Mutations at the interface between a nanobody and an FeS cluster biogenesis protein

The target was the FeS cluster biogenesis domain-containing protein of Candidatus Methanoliparum.

Target sequence: MGLITDRAAKELRSILEDESKKGRKLMVRIFLNGVNEYGPCFSLKLEDNLSDKDIKIIEKGIPLIFENSLKLEIGNLQIDYIDDQCCSGFTIKDVGINGGCGLNCSGCNR

Starting nanobody, numbered sequentially along the chain: QVQLVESGGGLVQPGRSLRLSCAASGYTIEDAYLAWYRQAPGKQRELVASIFVGDYTYYADSVKGRFTISRDNGKNTVYLQMNSLKPEDTAVYYCNVGRLRYWGQGTQVTVSS

Predicted starting complex, target first:
Amino acid sequence: MGLITDRAAKELRSILEDESKKGRKLMVRIFLNGVNEYGPCFSLKLEDNLSDKDIKIIEKGIPLIFENSLKLEIGNLQIDYIDDQCCSGFTIKDVGINGGCGLNCSGCNR
Amino acid sequence: QVQLVESGGGLVQPGRSLRLSCAASGYTIEDAYLAWYRQAPGKQRELVASIFVGDYTYYADSVKGRFTISRDNGKNTVYLQMNSLKPEDTAVYYCNVGRLRYWGQGTQVTVSS
Repeated sequence: MGLITDRAAKELRSILEDESKKGRKLMVRIFLNGVNEYGPCFSLKLEDNLSDKDIKIIEKGIPLIFENSLKLEIGNLQIDYIDDQCCSGFTIKDVGINGGCGLNCSGCNR
Repeated sequence: QVQLVESGGGLVQPGRSLRLSCAASGYTIEDAYLAWYRQAPGKQRELVASIFVGDYTYYADSVKGRFTISRDNGKNTVYLQMNSLKPEDTAVYYCNVGRLRYWGQGTQVTVSS
């Protein structure tokens, strides 16, 4: 099971290419934004900052960054993109458990 | 080998406090997801509190405001401070590391009026 699906990579590549045309070379940061009853909650954002506490990896052509302290839990995640009748957007699932910090159709998490 | 040893349980009167400790060996807790669970007689084990990096925490509604999870990375130990104890807090408390993988033996907490 890969960290990022082909569909999510396609959508991210499109976004990153558009930003590059505007002169911004961005990366995708996976960051911790909380803990709930199902475990750690992660989200995505675009940024150009890289510190000495970060790990950078390239997955399916997408530059992904995250703090080194998160590495044990990052291995449990999958970034996907859904586009159905209910909603569309990026999702981050913890493939090791049911539930999590997932969205319902009204809240598209990234 | 991973070992988790809980301590600090006991018999106390309602309204009192206890501090549970869980000393880990064979596993470094610094970047780990750490949790306390409890199990009352005849009930399923339930999550009480958890802590992760950046000191993000979760508390069950039944203990929020009364219990505090914390850790000391230097001692490789996780704690649960339990204040304003109630009879419904009576249970065996278990330390958990590794998202339900490693468990301690449990320490009994009995709150009796």

All structures and binding outcomes described here were computed rather than measured.

The first mutant had arginine in place of Tyr33 in CDR1 and methionine in place of Phe52 in CDR2, and predicted binding was greatly reduced. Tyr33 had lain against target Gly39 and Pro40, and Phe52 against Leu32, Pro40, Leu70 and Glu73. No reliable complex emerged, perhaps because two rings on a largely nonpolar surface had become flexible chains, one of them charged.

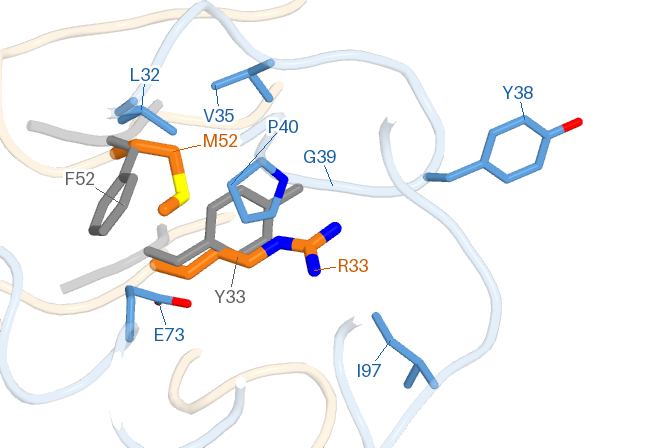
Arginine in place of Tyr33 and methionine in place of Phe52, with old side chains gray, new ones orange and target residues, including Leu32 and Pro40, blue. Only one of the repeated predictions is pictured each time, with dashes for its possible hydrogen bonds; the description keeps to bonds found in a majority of the models.

Glutamine in place of Val53 and methionine in place of Thr57, both in CDR2, were predicted to be highly damaging. Val53 had only grazed target Leu32, Ser69 and Leu70, and Thr57 had brushed Val35. The longer side chains may have lacked room, but such marginal contacts explained little.

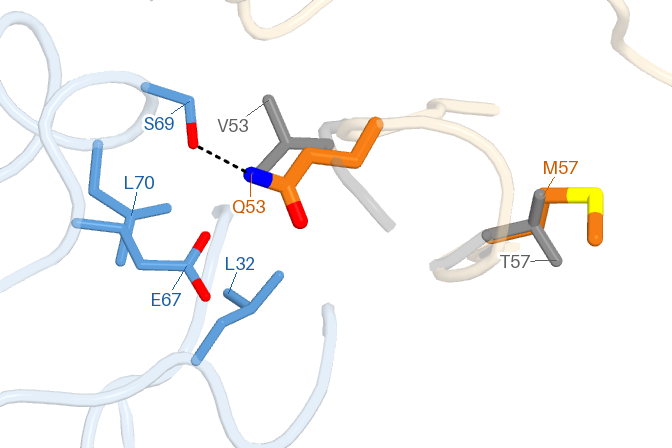
Glutamine in place of Val53 and methionine in place of Thr57, with target Leu32, Ser69 and Leu70.

With glutamine in place of Asp31, tryptophan in place of Phe52, aspartate in place of Tyr56 and isoleucine in place of Tyr58, the modelled interface deteriorated sharply. Asp31 had touched target Ser69, while the tyrosines had covered Leu32 and the stretch from Gly34 to Glu37. Losing both rings was a plausible cause, though inseparable from the other mutations.

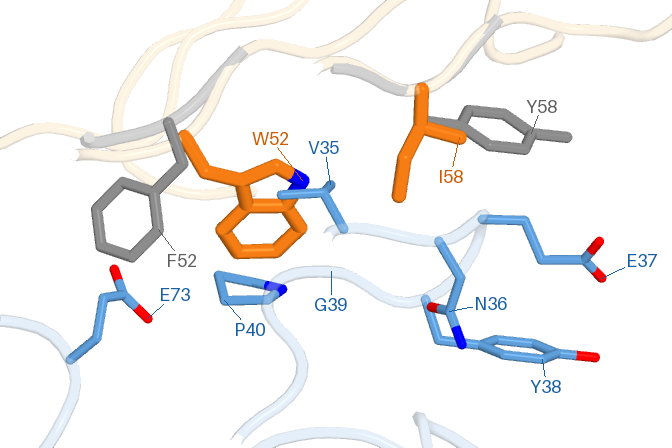
Tryptophan in place of Phe52 and isoleucine in place of Tyr58, overlaid on the earlier pose beside target Val35 to Pro40.

Leucine in place of Tyr33 and tyrosine in place of Phe52 improved predicted binding. Leu33 kept contact with target Pro40 but not Gly39, Tyr52 retained the phenylalanine's partners, and binder Val53 now rested on target Ser69 and Leu70. The pair may have let CDR2 sit closer, and both mutations were carried forward.

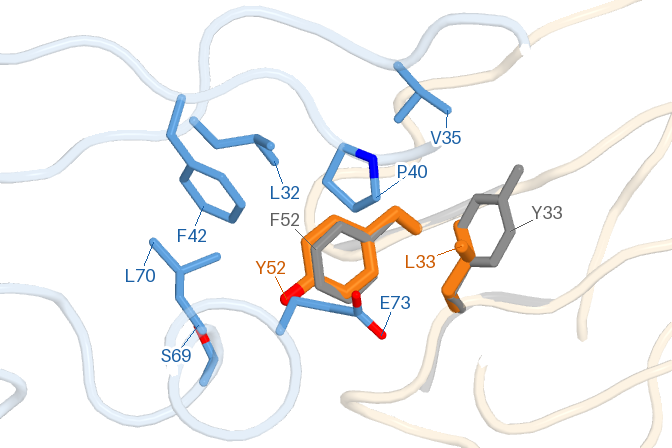
Leucine in place of Tyr33 and tyrosine in place of Phe52, with target Pro40, Leu70 and Glu73.

A mutant with glycine in place of Asp31, proline in place of Tyr52, arginine in place of Tyr56 and alanine in place of Tyr58 severely underperformed the best design so far in silico. It lacked the rings that had covered target Leu32 to Glu37, Pro40 and Leu70, and proline may also have distorted CDR2.

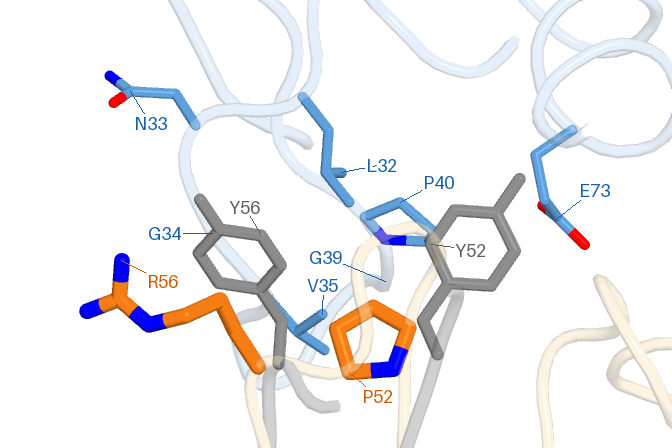
Proline in place of Tyr52 and arginine in place of Tyr56, overlaid on the earlier pose beside target Leu32 to Val35.

Aspartate in place of Tyr27, serine in place of Val53, phenylalanine in place of Tyr56 and aspartate in place of Arg99 were expected to hurt greatly. Tyr27 had made no lasting contact, but Arg99 in CDR3 had formed salt bridges with target Glu73 and Asp94 and a hydrogen bond to the Tyr38 backbone. Reversing its charge probably introduced repulsion, although the other mutations may have contributed.

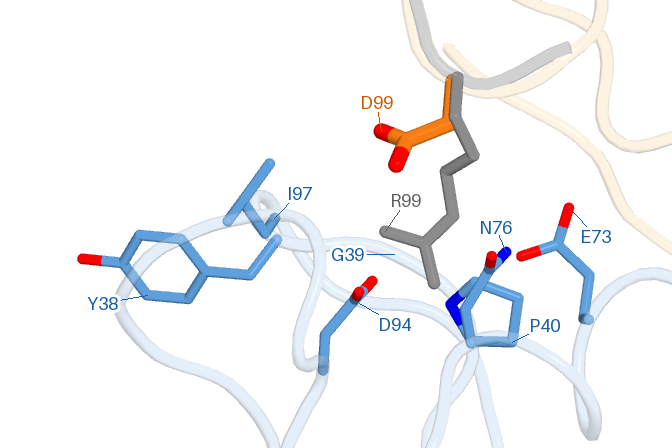
Aspartate in place of Arg99, overlaid on the earlier pose beside target Tyr38, Glu73 and Asp94.

Phenylalanine in place of Tyr52 and leucine in place of Val53 reduced predicted binding. The ring kept the same partners, while Leu53 touched target Leu70 but no longer Ser69. Either the missing hydroxyl or a poorer fit of the longer leucine could have been responsible.

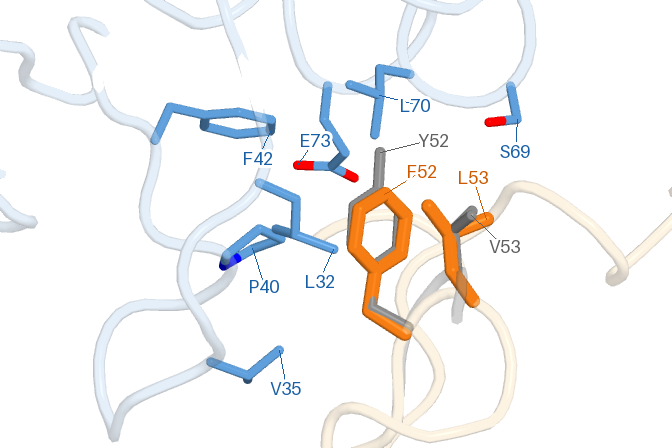
Phenylalanine in place of Tyr52 and leucine in place of Val53, with target Leu32, Ser69 and Leu70.

Alanine in place of Asp31, combined with arginine in place of Tyr52, was predicted to be very damaging. The nanobody could no longer be placed with confidence. Shortening residue 31 may have cost its contact with target Ser69, and arginine probably suited Leu32, Pro40 and Leu70 poorly, despite the nearby Glu73.

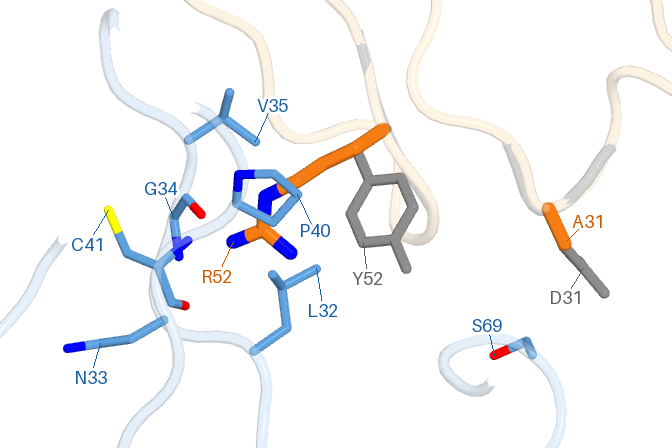
Alanine in place of Asp31 and arginine in place of Tyr52, overlaid on the earlier pose beside target Leu32, Pro40 and Ser69.

The next mutant carried isoleucine in place of Leu33, tryptophan in place of Tyr52, valine in place of Tyr56 and alanine in place of Arg99, and its modelled interface deteriorated severely. Alanine could not pair with target Glu73 and Asp94, and valine offered less surface to Leu32 through Val35. Tryptophan may have been too bulky, but it was never tested alone.

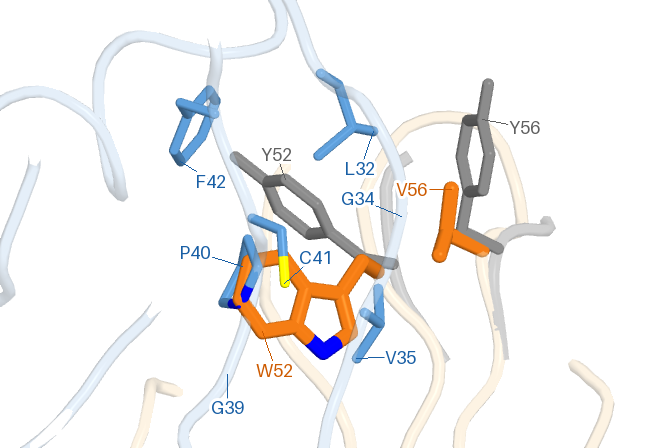
Tryptophan in place of Tyr52 and valine in place of Tyr56, overlaid on the earlier pose beside target Leu32, Val35 and Pro40.

With glycine in place of Leu33 and leucine in place of Tyr56, the nanobody underperformed in silico. Gly33 exchanged packing against target Pro40 for a backbone hydrogen bond to Glu73. Leu56 reached target Leu32 and Gly34 but not Asn33 or Val35, and binder Tyr52 lost Leu70. The new bond apparently did not compensate for the lost packing.

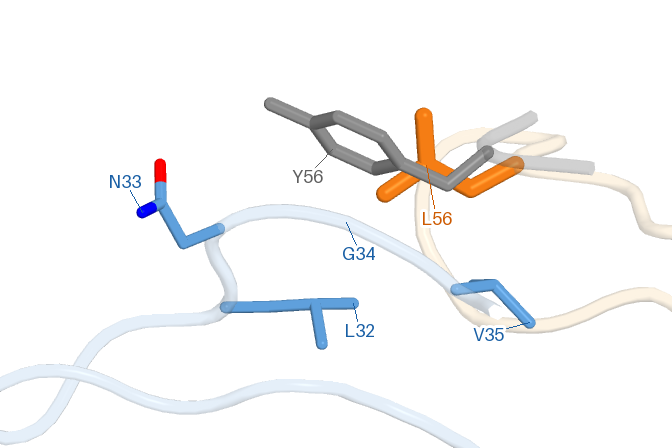
Leucine in place of Tyr56, with target Leu32 to Val35.

Phenylalanine in place of Val53 and lysine in place of Arg99 greatly reduced predicted binding. The ring may have crowded target Ser69 and Leu70, where valine had fitted. Lysine preserved the charge but perhaps could not link Glu73, Asp94 and the Tyr38 backbone as arginine's broad guanidinium group had.

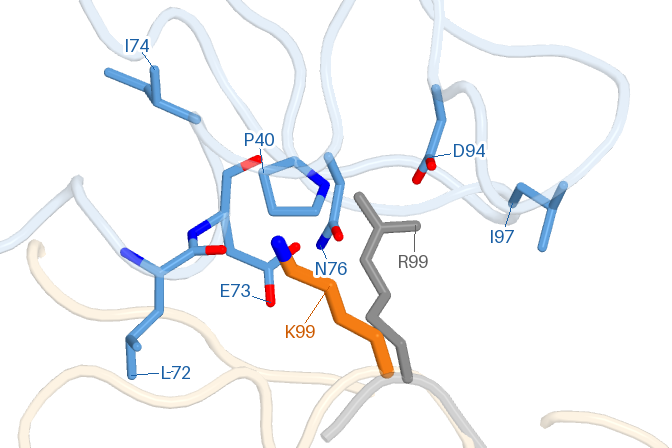
Lysine in place of Arg99, overlaid on the earlier pose beside target Glu73 and Asp94.

Tyrosine in place of Leu33, phenylalanine in place of Tyr52, leucine in place of Val53 and methionine in place of Tyr56 were expected to hurt badly. The first two mutations reversed the earlier gain. Unlike the starting design, however, this mutant had no dependable placement, which pointed to Leu53 beside target Ser69 and Leu70, the missing ring over Leu32 to Val35, or both.

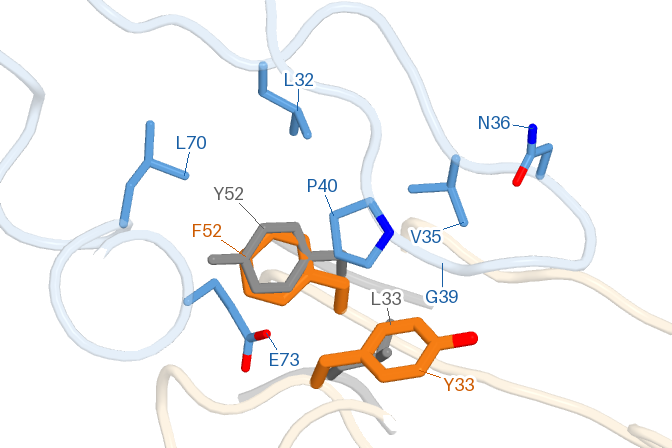
Tyrosine in place of Leu33 and phenylalanine in place of Tyr52, with target Leu32, Pro40 and Leu70.

With arginine in place of Ser50 and tyrosine in place of Gly54, both in CDR2, the modelled interface improved. Ser50 had scarcely reached the target, whereas Arg50 lay against Val35 and Gly39 and hydrogen-bonded to the backbones of Asn36 and Glu37. Tyr54, at a position previously without stable contact, met target Leu32 and Leu70 and hydrogen-bonded to Glu67 and Ser69. These gains apparently outweighed the loss of packing by Val53 on Ser69 and Leu70 and by Arg99 on Glu73. This became the best design so far.

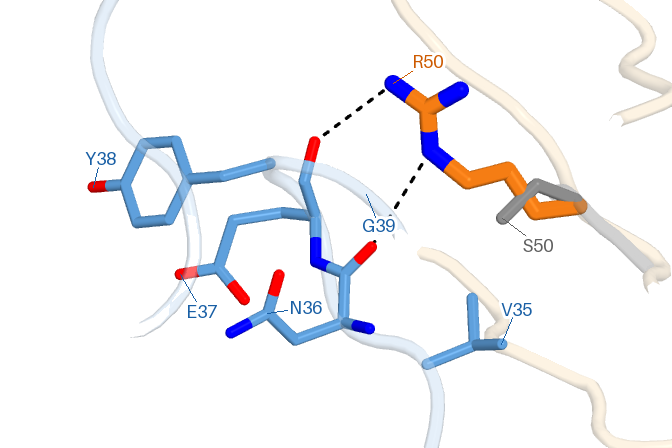
Arginine in place of Ser50, with target Val35 to Gly39.

Serine in place of Arg50 and asparagine in place of Gly98 in CDR3 left predicted binding essentially unchanged. Ser50 and Asn98 only skimmed target Val35 and Leu72, respectively, while binder Arg99 regained its Tyr38 backbone bond and its packing against Glu73. The contacts of Arg50 thus seemed replaceable, but the mutant was not adopted.

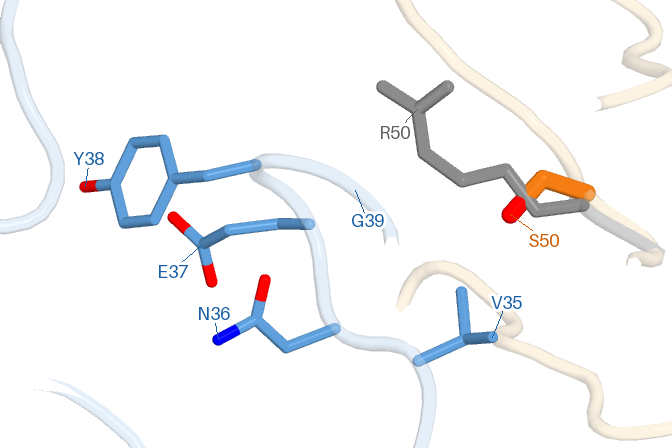
Serine in place of Arg50, with target Val35 to Gly39.

Alanine in place of Tyr56 with asparagine in place of Gly98 was predicted to be severely damaging. Since Asn98 had been tolerated in the preceding mutant, the likelier cause was removal of the ring spanning target Leu32 to Val35, which a methyl group could not cover.

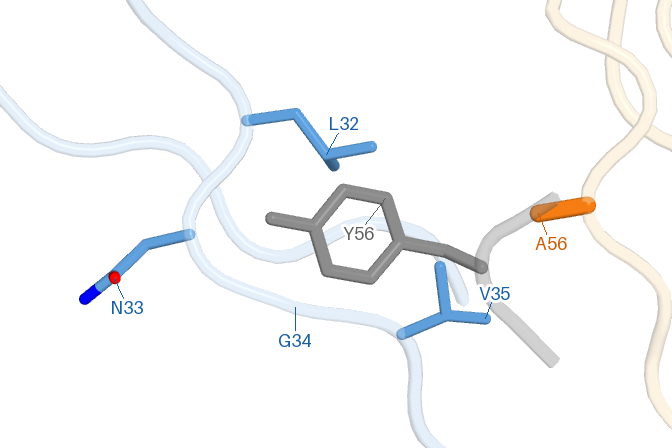
Alanine in place of Tyr56, with target Leu32 to Val35.

A mutant with serine in place of Arg50, histidine in place of Tyr54, asparagine in place of Gly98 and glycine in place of Leu100 outperformed the best design so far in silico. His54 touched and hydrogen-bonded to target Glu67, giving up the tyrosine's other partners, and binder Val53 returned to Ser69 and Leu70. Arg99 recovered its Tyr38 backbone bond, while Tyr52 lost target Val35 and Ser50 barely reached it. The mutations at 50 and 98 had together been neutral, so the gain plausibly came from the smaller histidine making room for Val53, or from Gly100, which had no steady contact, acting on CDR3 shape. All four were retained.

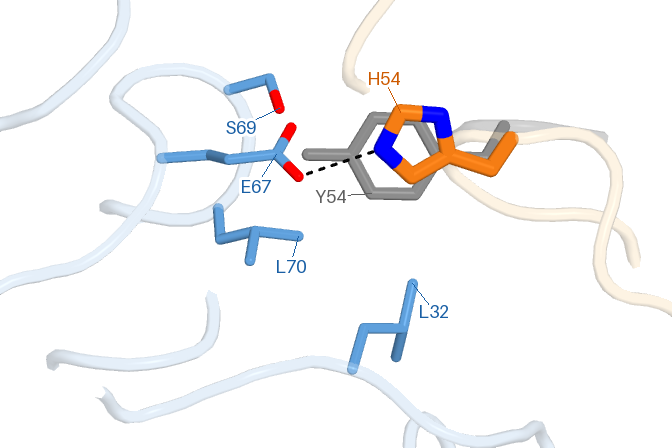
Histidine in place of Tyr54, with target Leu32, Glu67, Ser69 and Leu70.

Glutamate in place of both Thr57 and Tyr58 sharply reduced predicted binding. Thr57 had been peripheral, but Tyr58 had rested on target Val35, Asn36 and Glu37. Removing that ring while adding negative charge near Glu37 probably explained the absence of a well-defined complex.

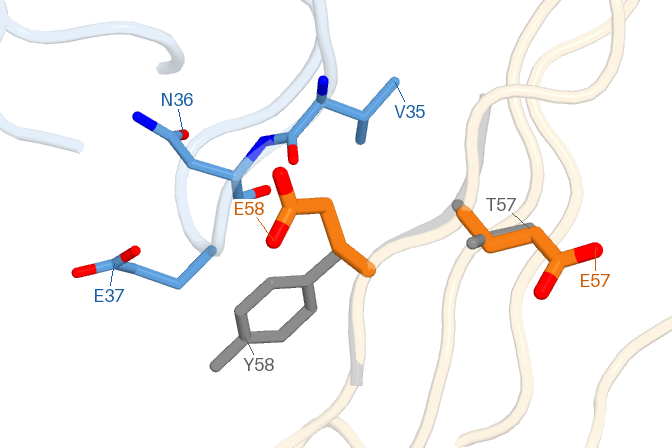
Glutamate in place of Thr57 and Tyr58, overlaid on the earlier pose beside target Val35 to Glu37.

The best design overall differed from the start by Leu33, Tyr52, His54, Asn98 and Gly100. It far outperformed the starting nanobody in silico, and its interface was predicted with confidence.

Final sequence: QVQLVESGGGLVQPGRSLRLSCAASGYTIEDALLAWYRQAPGKQRELVASIYVHDYTYYADSVKGRFTISRDNGKNTVYLQMNSLKPEDTAVYYCNVNRGRYWGQGTQVTVSS

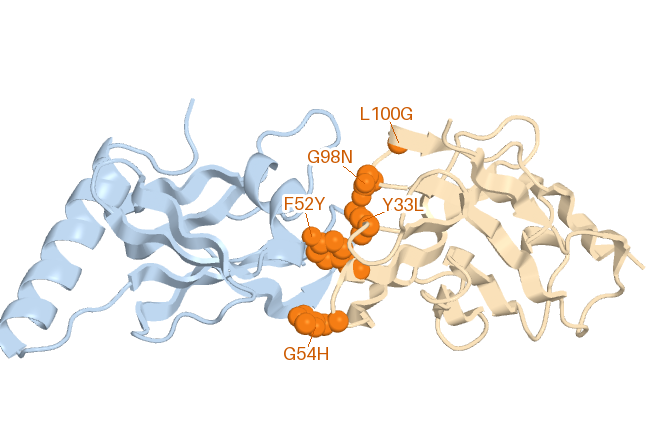
The whole final complex, with the target pale blue, the binder pale orange and side chains that differ from the start as orange spheres.

Taken together, the predictions favored an aromatic CDR2, with Tyr52 on target Leu32, Pro40, Leu70 and Glu73, Tyr56 along Leu32 to Val35, and Tyr58 over Val35 to Glu37. They also favored arginine at binder position 99, paired with target Glu73 and Asp94. Around this core, the preferred side chains were leucine at 33 against Pro40, a compact valine at 53 beside Ser69 and Leu70, and a hydrogen-bonding ring at 54 facing Glu67, while binder Asp31 and framework Leu47 touched Ser69 and Glu37, respectively. Although mutations were always tested in combination, the predictions argued against removing the rings at 52, 56 or 58, enlarging Val53, replacing Arg99 even with lysine, or placing acidic side chains near target Glu37, Glu73 and Asp94.